# Shaping a minibinder against a sugar epimerase

Target, dTDP-4-dehydrorhamnose 3,5-epimerase from a Marinimicrobia bacterium: MRRDEDGYNGFGEAYFSTVDQGEIKAWKKHRTMYCNLVVIEGEVKFNLFDDRQTSQTQSQNMSLLLSRNNYARLTIPPHIWFGFKGLGQNNVILNMASLIYDPEEVINLHLNNSIIPNIDW

Starting binder, 89 residues: GLKVRIRLRPDPESNGGERLTIRLRAEDEEMEEDGEVSDFKQAIKAMRSMARKLRDKLSDKEFELVERMIDALEEAFEWMFDEAVELDD

Structure prediction before any mutation:
Amino acid sequence: MRRDEDGYNGFGEAYFSTVDQGEIKAWKKHRTMYCNLVVIEGEVKFNLFDDRQTSQTQSQNMSLLLSRNNYARLTIPPHIWFGFKGLGQNNVILNMASLIYDPEEVINLHLNNSIIPNIDW
Amino acid sequence: GLKVRIRLRPDPESNGGERLTIRLRAEDEEMEEDGEVSDFKQAIKAMRSMARKLRDKLSDKEFELVERMIDALEEAFEWMFDEAVELDD
């Protein structure tokens, strides 16, 4: 069942990861998994891109800076490309994933690719 | 990397993911507890207890980060079980 019908996307696992200052981890897209992300240390820039053909936000990008001082939960639904860049000296992200790890769930694109326009990082 | 790593994942023997394993690792020490997803408050309590056992191996700043990690998990679980709202569209 699609989780959005009752507003809850499930719990698969939770973990913490780091991203070094200046490091970019992009681009990933999930087939069915929701990611709920919180930045608990440092500052991280997120870029999202919607390439879904039937979406109201098709071909749009979104940038968001999260930190302890700009604190929020970022929910990335399935089918949305995303990446992030570490800006602080020590950057820590909580990931609350709706599914356990499955290598078939993630789709990757190279940072420079023909689908996602060049985005300032 | 992180000096203290915290991970929660389903018990592979659990049907439907009701049970989880809490793993907390610092350098050459690992601590593990089992819990239930529906009783996340006990999981949080276990994590705080495990973190305190590592207190002497951590600087004040490192311990503060571990406490923030546990606080963030508690907030995330409270959101997950207390909100019954559409998350998108």

The site lies on the target's strands, where Phe16, Ile40, Val92, Leu94 and Met96 offer a hydrophobic surface alongside acidic Glu13 and Glu41. Target loops add Tyr8, Phe11, Tyr71 and Arg73. The binder meets this site mainly with its first strand and second helix.

All structures and binding effects here are computed, not measured. Each round alters the working design, the best binder so far.

## Helix 2 and the tail

Problem: Binder Leu73 rests against target Phe16 and Leu94. Is Leu73Thr predicted to gain affinity?

Solution: No, predicted affinity falls sharply, and leucine stays. Threonine only grazes both residues and the binder shifts. It is probably too short and polar for this patch.

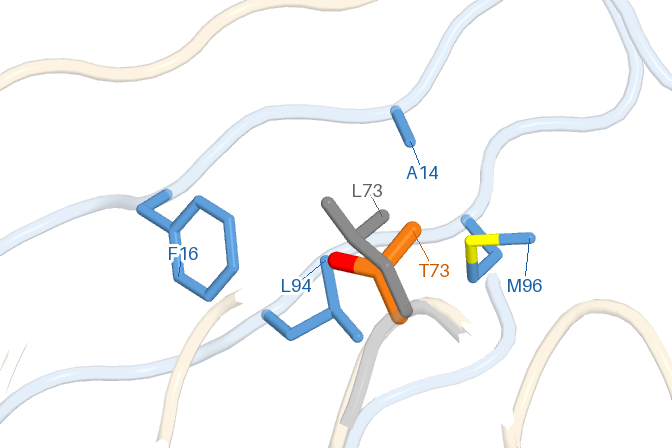
Leu73Thr near target Phe16 and Leu94, with the old side chain gray, the new one orange and target residues blue. Each close-up shows one of several predicted models, with close polar atoms joined by dashes; the text follows the consensus of the predictions, so the two can differ.

Problem: Binder Leu73 covers that same patch, Glu75 hydrogen-bonds to target Tyr71, and the tail's Glu86 has no stable partner. Are Leu73Ala, Glu75Gln and Glu86Arg favourable together?

Solution: No, they are predicted to be very unfavourable and are dropped. The variant cannot be placed reliably, so its contacts are unknown. Lost leucine bulk is a plausible cause, though it is not isolated.

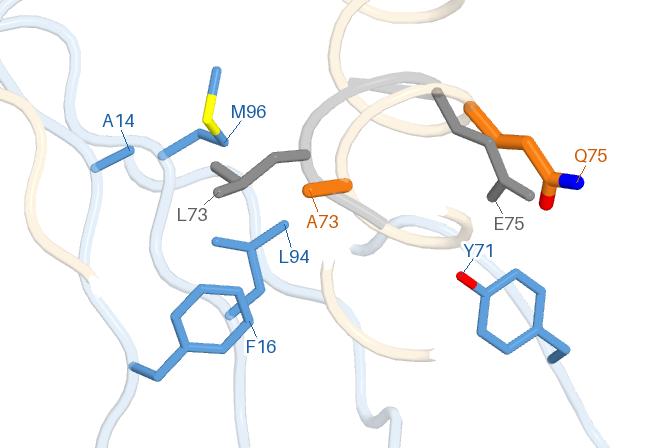
Leu73Ala and Glu75Gln laid onto the earlier pose, near target Phe16, Tyr71 and Leu94.

Problem: Asp88, in the binder's tail, just brushes target Asp4. Is Asp88Gln predicted to strengthen or weaken binding?

Solution: Neither; predicted binding stays about the same, and Asp88 remains. Glutamine finds no lasting contact. The salt bridge from binder Glu83 to target Arg73 also disappears, suggesting that it contributes little.

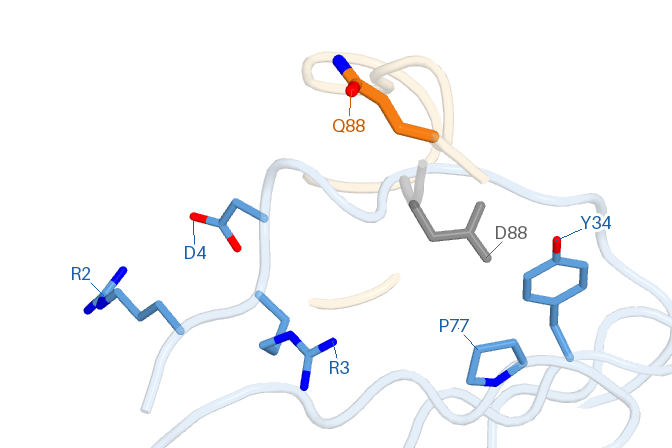
Asp88Gln with target Arg2, Arg3 and Asp4.

Problem: Binder Ala76 touches target Met96, while the binder's Thr21 (strand 2) and Ala84 (tail) lack stable contacts. Is the variant with Thr21Ile, Ala76Gln and Ala84Met expected to bind the target better or worse than the working design?

Solution: Better, by prediction, and all three enter the working design. The pose shifts, and Gln76 hydrogen-bonds to target Arg73 while lying against Leu94 and Met96. Binder Met84 reaches target Tyr8; Ile21 stays unengaged. Glutamine seems suited to a boundary between greasy and polar surface, but the credit may be shared.

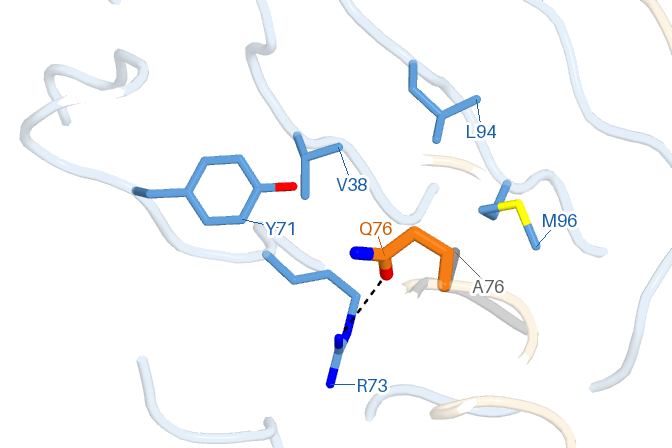
Ala76Gln among target Arg73, Leu94 and Met96.

## Strand 1 and its helical neighbours

Problem: Binder Arg7 now skims target Glu13, Ala14 and Tyr15. Binder Leu8 shares a backbone hydrogen bond with that Ala14, and Gln76 holds target Arg73, Leu94 and Met96. Do Arg7His, Leu8Gln and Gln76Ser raise predicted affinity?

Solution: No, predicted affinity drops, and none is kept. His7 touches target Glu13, Gln8 pairs with target Gly12 instead, and Ser76 retains only target Met96. Serine's short reach and the displaced strand may both contribute.

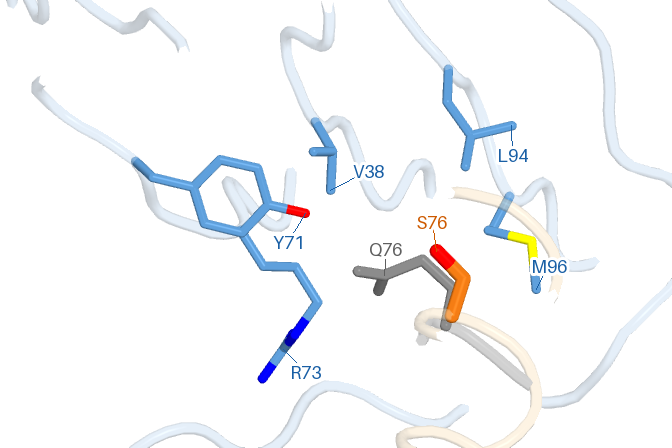
Gln76Ser near target Arg73, Leu94 and Met96.

Problem: Binder Leu8 pairs with target Ala14, and Glu33, on strand 3, has no steady partner. Binder Arg68 forms a salt bridge with target Glu41 but also lies against the target's own Arg68. Could Leu8Val, Glu33Lys and Arg68Lys be favourable?

Solution: Yes, the prediction is favourable, and all three carry forward. Lys68 keeps the bridge without the close positive neighbour, Val8 keeps the backbone bond, and Lys33 remains unengaged. Reduced repulsion and valine's preference for strands are both plausible reasons.

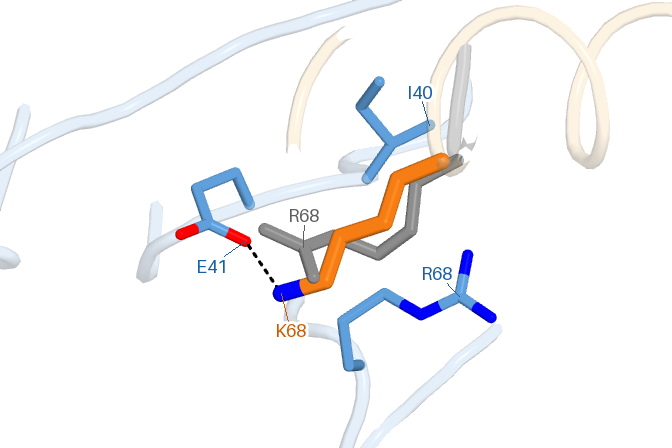
Binder Arg68Lys beside target Glu41 and Arg68.

Problem: Binder Arg7 now bridges to target Glu13 and leans on Tyr15. Binder Gly1 grazes target Thr18, and Met84 no longer has a stable contact. Are Gly1Tyr, Arg7Tyr and Met84Trp predicted to strengthen or weaken binding?

Solution: They are predicted to weaken it greatly and are discarded. Tyr7 keeps target Tyr15 but cannot form the salt bridge, and the other new rings find no partner. The pose moves and binder Leu2 loses its hold, which probably adds to the cost.

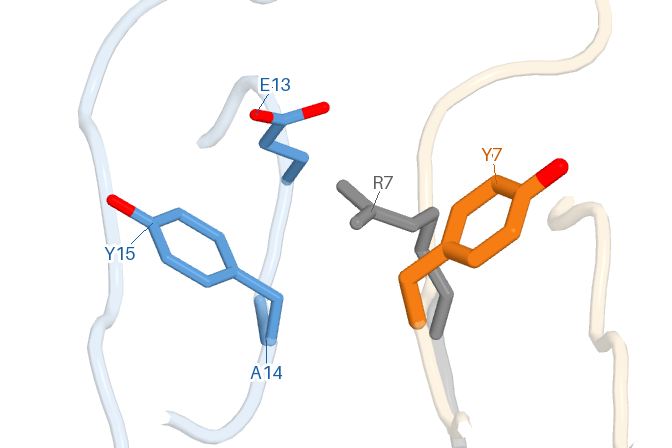
Arg7Tyr beside target Glu13 and Tyr15.

Problem: Along the binder's helix, Ala72 touches target Ile40, Leu73 meets target Phe16 and Leu94, and Phe77 meets target Met96. Would a variant with Ala72Ser, Leu73Val and Phe77Leu be expected to bind better or worse?

Solution: Far worse, by prediction, so the working design stands. Each position keeps its partners, yet the binder shifts and its Leu2 leaves target Phe16 and Val92. Local contacts explain little, although this again fits a preference for leucine at 73.

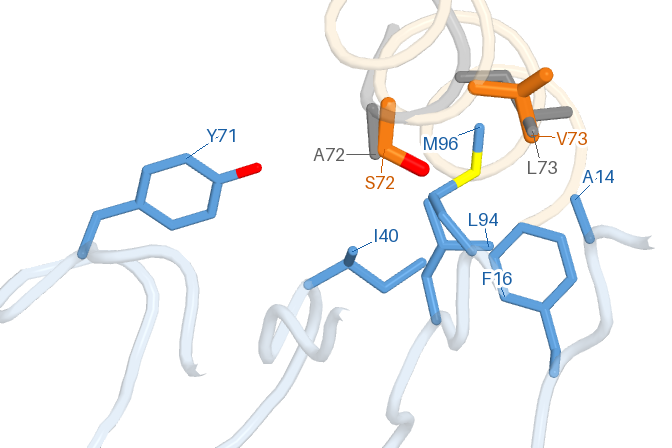
Leu73Val and Ala72Ser near target Phe16, Ile40 and Leu94.

## The edges of the interface

Problem: Binder Leu2 nestles among target Phe16, Thr18 and Val92. Binder Arg7 engages target Glu13 and Tyr15, and Phe81 touches target Phe11. Do Leu2Ile, Arg7Glu and Phe81Tyr bring a gain in predicted affinity?

Solution: No, computed affinity declines, and they are left out. Ile2 keeps only target Thr18, Glu7 merely brushes target Ala14, and Tyr81 loses contact. An acid at 7 probably suits target Glu13 poorly, but any of these losses could matter.

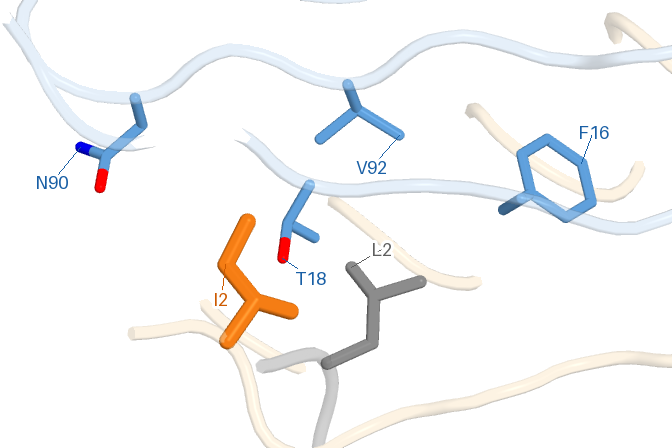
Leu2Ile near target Phe16, Thr18 and Val92.

Problem: Binder Trp79 spans target Gly7, Tyr8, Asn36 and Arg73. In the binder's loops, Glu83 grazes target Asp6 and Glu27 has no stable contact. Is combining Glu27Asn, Trp79Glu and Glu83Ala favourable?

Solution: No, the prediction is strongly unfavourable, and nothing is kept. In a shifted pose, Glu79 forms a salt bridge with target Arg3, while Asn27 and Ala83 are unengaged. A charge pair probably cannot replace the broad packing of tryptophan.

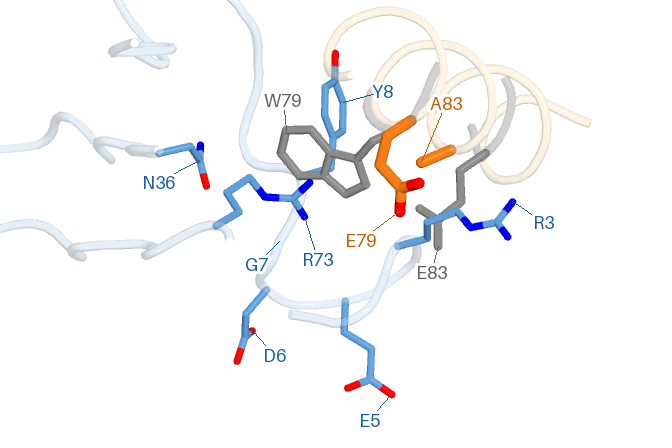
Trp79Glu and Glu83Ala with target Arg3, Tyr8, Asn36 and Arg73.

## Around target Phe16

Problem: Binder Ile6 lies on target Phe16, Arg7 engages target Glu13 and Tyr15, and Leu65 meets target Glu41 and Val92. Are Ile6Val, Arg7Ala and Leu65Phe expected to strengthen or weaken binding?

Solution: Predicted binding weakens greatly, and the set is dropped. Phe65 keeps the same partners, but Val6 only skims target Ala14 and Ala7 loses contact. The binder shifts and its Leu2 comes away. Trimming the strand's side chains is the likelier cause.

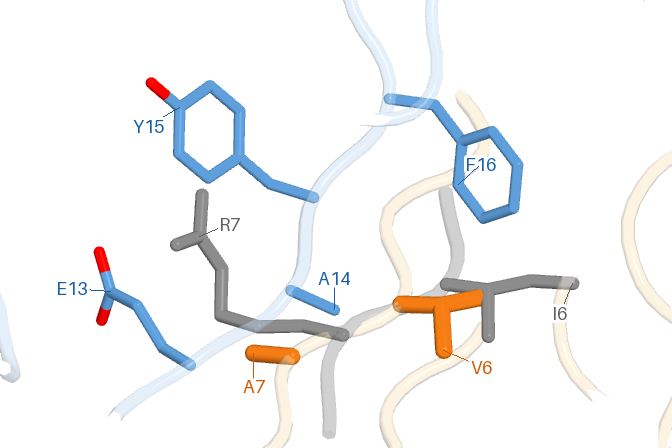
Ile6Val and Arg7Ala along target Glu13 to Phe16.

Problem: Binder Val8 pairs with target Ala14, Leu20 on strand 2 touches target Phe11, and Met69 on helix 2 meets target Phe16 and Ile40. Is a variant carrying Val8Ala, Leu20Phe and Met69Phe predicted to bind more or less tightly than the working design?

Solution: Modelled binding is far weaker, so none stays. Phe20 still touches target Phe11, while Phe69 leaves target Ile40 and spreads over Ala14, Tyr15, Phe16 and Leu94. The strand slips, with Ala8 bonding to target Gly12 and Ile6 to target Ala14. A rigid ring may fit poorly where flexible methionine sits.

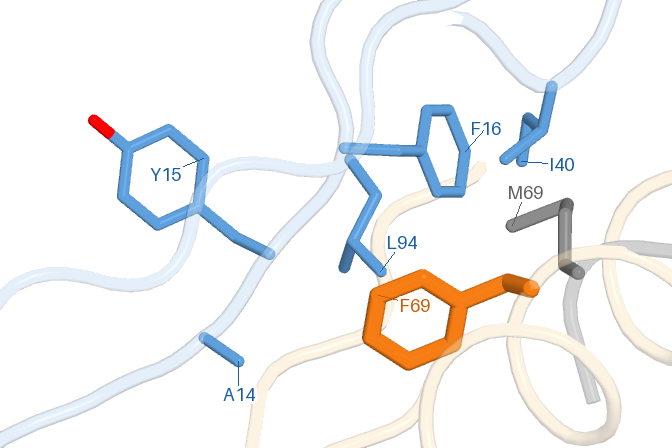
Met69Phe near target Phe16, Ile40 and Leu94.

Problem: Binder Gly1 brushes target Thr18, Leu2 rests on target Phe16, Thr18 and Val92, and Arg7 holds target Glu13 and Tyr15. Do Gly1Ala, Leu2Tyr and Arg7Tyr increase computed affinity?

Solution: No, predicted affinity falls steeply, and the working design is unchanged. The pose shifts and none of the new residues makes a lasting contact. Losing both a hydrophobic anchor and a salt bridge is the likely reason.

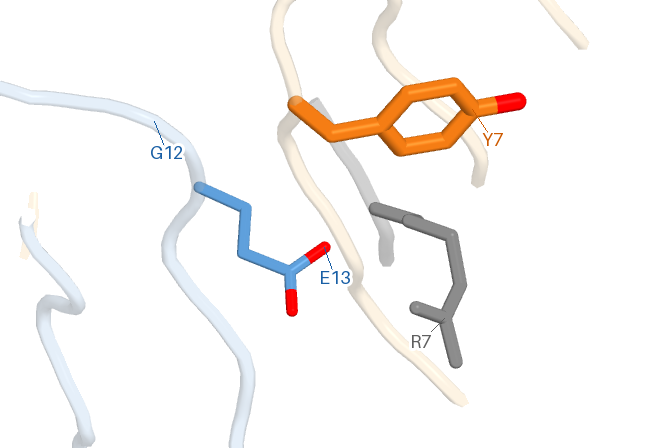
Arg7Tyr near target Gly12 and Glu13, with the old binder laid onto the new pose.

## Around target Phe11

Problem: Pro10, on binder strand 1, sits against target Phe11 and Gly12. Could you say whether Pro10Lys is favourable?

Solution: Yes, it is predicted to be favourable and joins the working design. Lys10 still touches target Phe11 and adds a backbone hydrogen bond to Gly12. Proline lacks an amide hydrogen and restricts the backbone, so replacing it probably lets the strand pairing extend.

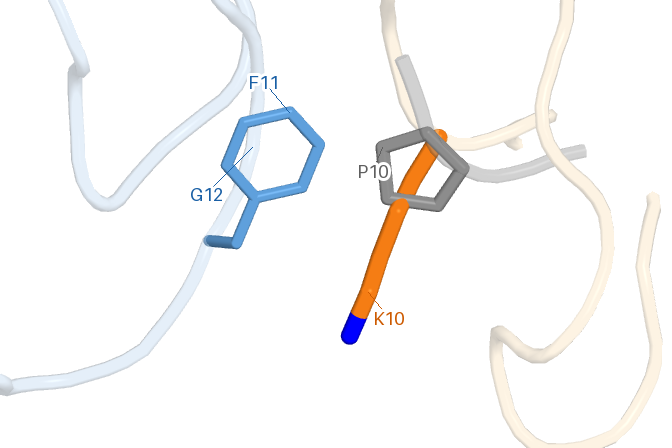
Pro10Lys beside target Phe11 and Gly12.

Problem: Binder Met80 fits among target Tyr8, Phe11 and Met96. Binder Glu75 hydrogen-bonds to target Tyr71, and Ala46, on helix 1, has no stable contact. Are Ala46His, Glu75Arg and Met80Asn expected to strengthen or weaken binding?

Solution: They are predicted to weaken it and are set aside. His46 is unengaged and Arg75 preserves the Tyr71 contact. Asn80 keeps target Tyr8 and bonds to Arg73 but gives up Phe11 and Met96. The lost hydrophobic packing probably outweighs the new bond.

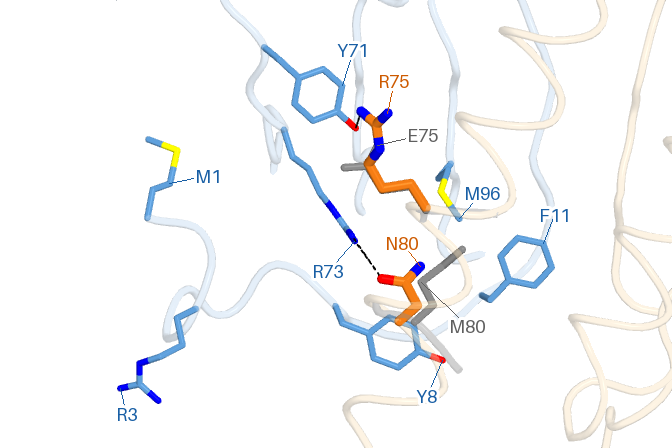
Met80Asn and Glu75Arg with target Tyr8, Phe11, Tyr71, Arg73 and Met96.

Problem: Binder Lys10 touches target Phe11 and pairs with Gly12. Binder Gly1 grazes target Thr18, and the tail's Asp82 has no steady partner. With Gly1Ser, Lys10Leu and Asp82Tyr, is the variant predicted to hold the target better or worse than the working design does?

Solution: Neither; predicted binding is about the same, so the changes are not adopted. Leu10 keeps the backbone bond, Ser1 still grazes target Thr18, and Tyr82 stays free. This suggests that the backbone at 10 matters more than lysine's charge.

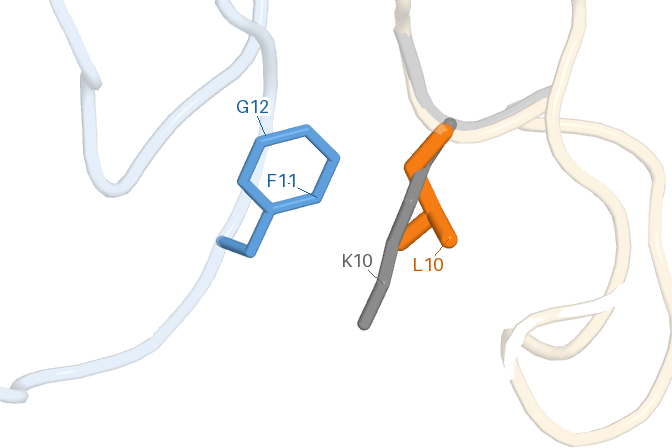
Lys10Leu beside target Phe11 and Gly12.

## The whole interface

The best design carries Leu8Val, Pro10Lys, Thr21Ile, Glu33Lys, Arg68Lys, Ala76Gln and Ala84Met. It is predicted to bind far better than the starting binder, with a confidently modelled interface.

Final sequence: GLKVRIRVRKDPESNGGERLIIRLRAEDEEMEKDGEVSDFKQAIKAMRSMARKLRDKLSDKEFELVEKMIDALEEQFEWMFDEMVELDD

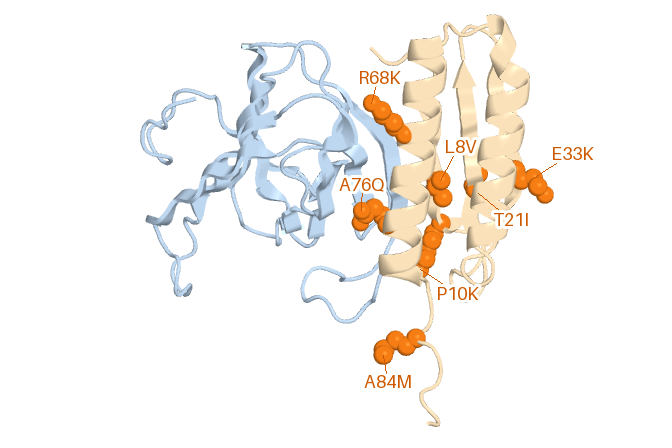
The final complex, with the target pale blue, the binder pale orange and side chains that differ from the start as orange spheres.

The predictions favour a binder that covers target Phe16 and its neighbours with aliphatic side chains: Leu2, Ile6, Met69 and especially Leu73. Toward target Tyr8 and Phe11, they favour large hydrophobic residues such as binder Trp79, Met80 and Phe81. Binder strand 1 does best with backbone bonds from position 8 to target Ala14 and from a non-proline position 10 to target Gly12.

Around this core, the favoured polar pairs are binder Arg7 with target Glu13, Lys68 with target Glu41, and Gln76 with target Arg73, though the evidence for each comes from rounds with several changes. The predictions argue against shrinking Leu73, making 79 or 80 polar, removing the positive charge at 7, or putting aromatic rings at 2 or 69. Many poorer variants also pull binder Leu2 off its patch, so a new contact is best weighed against what the rest of the interface loses.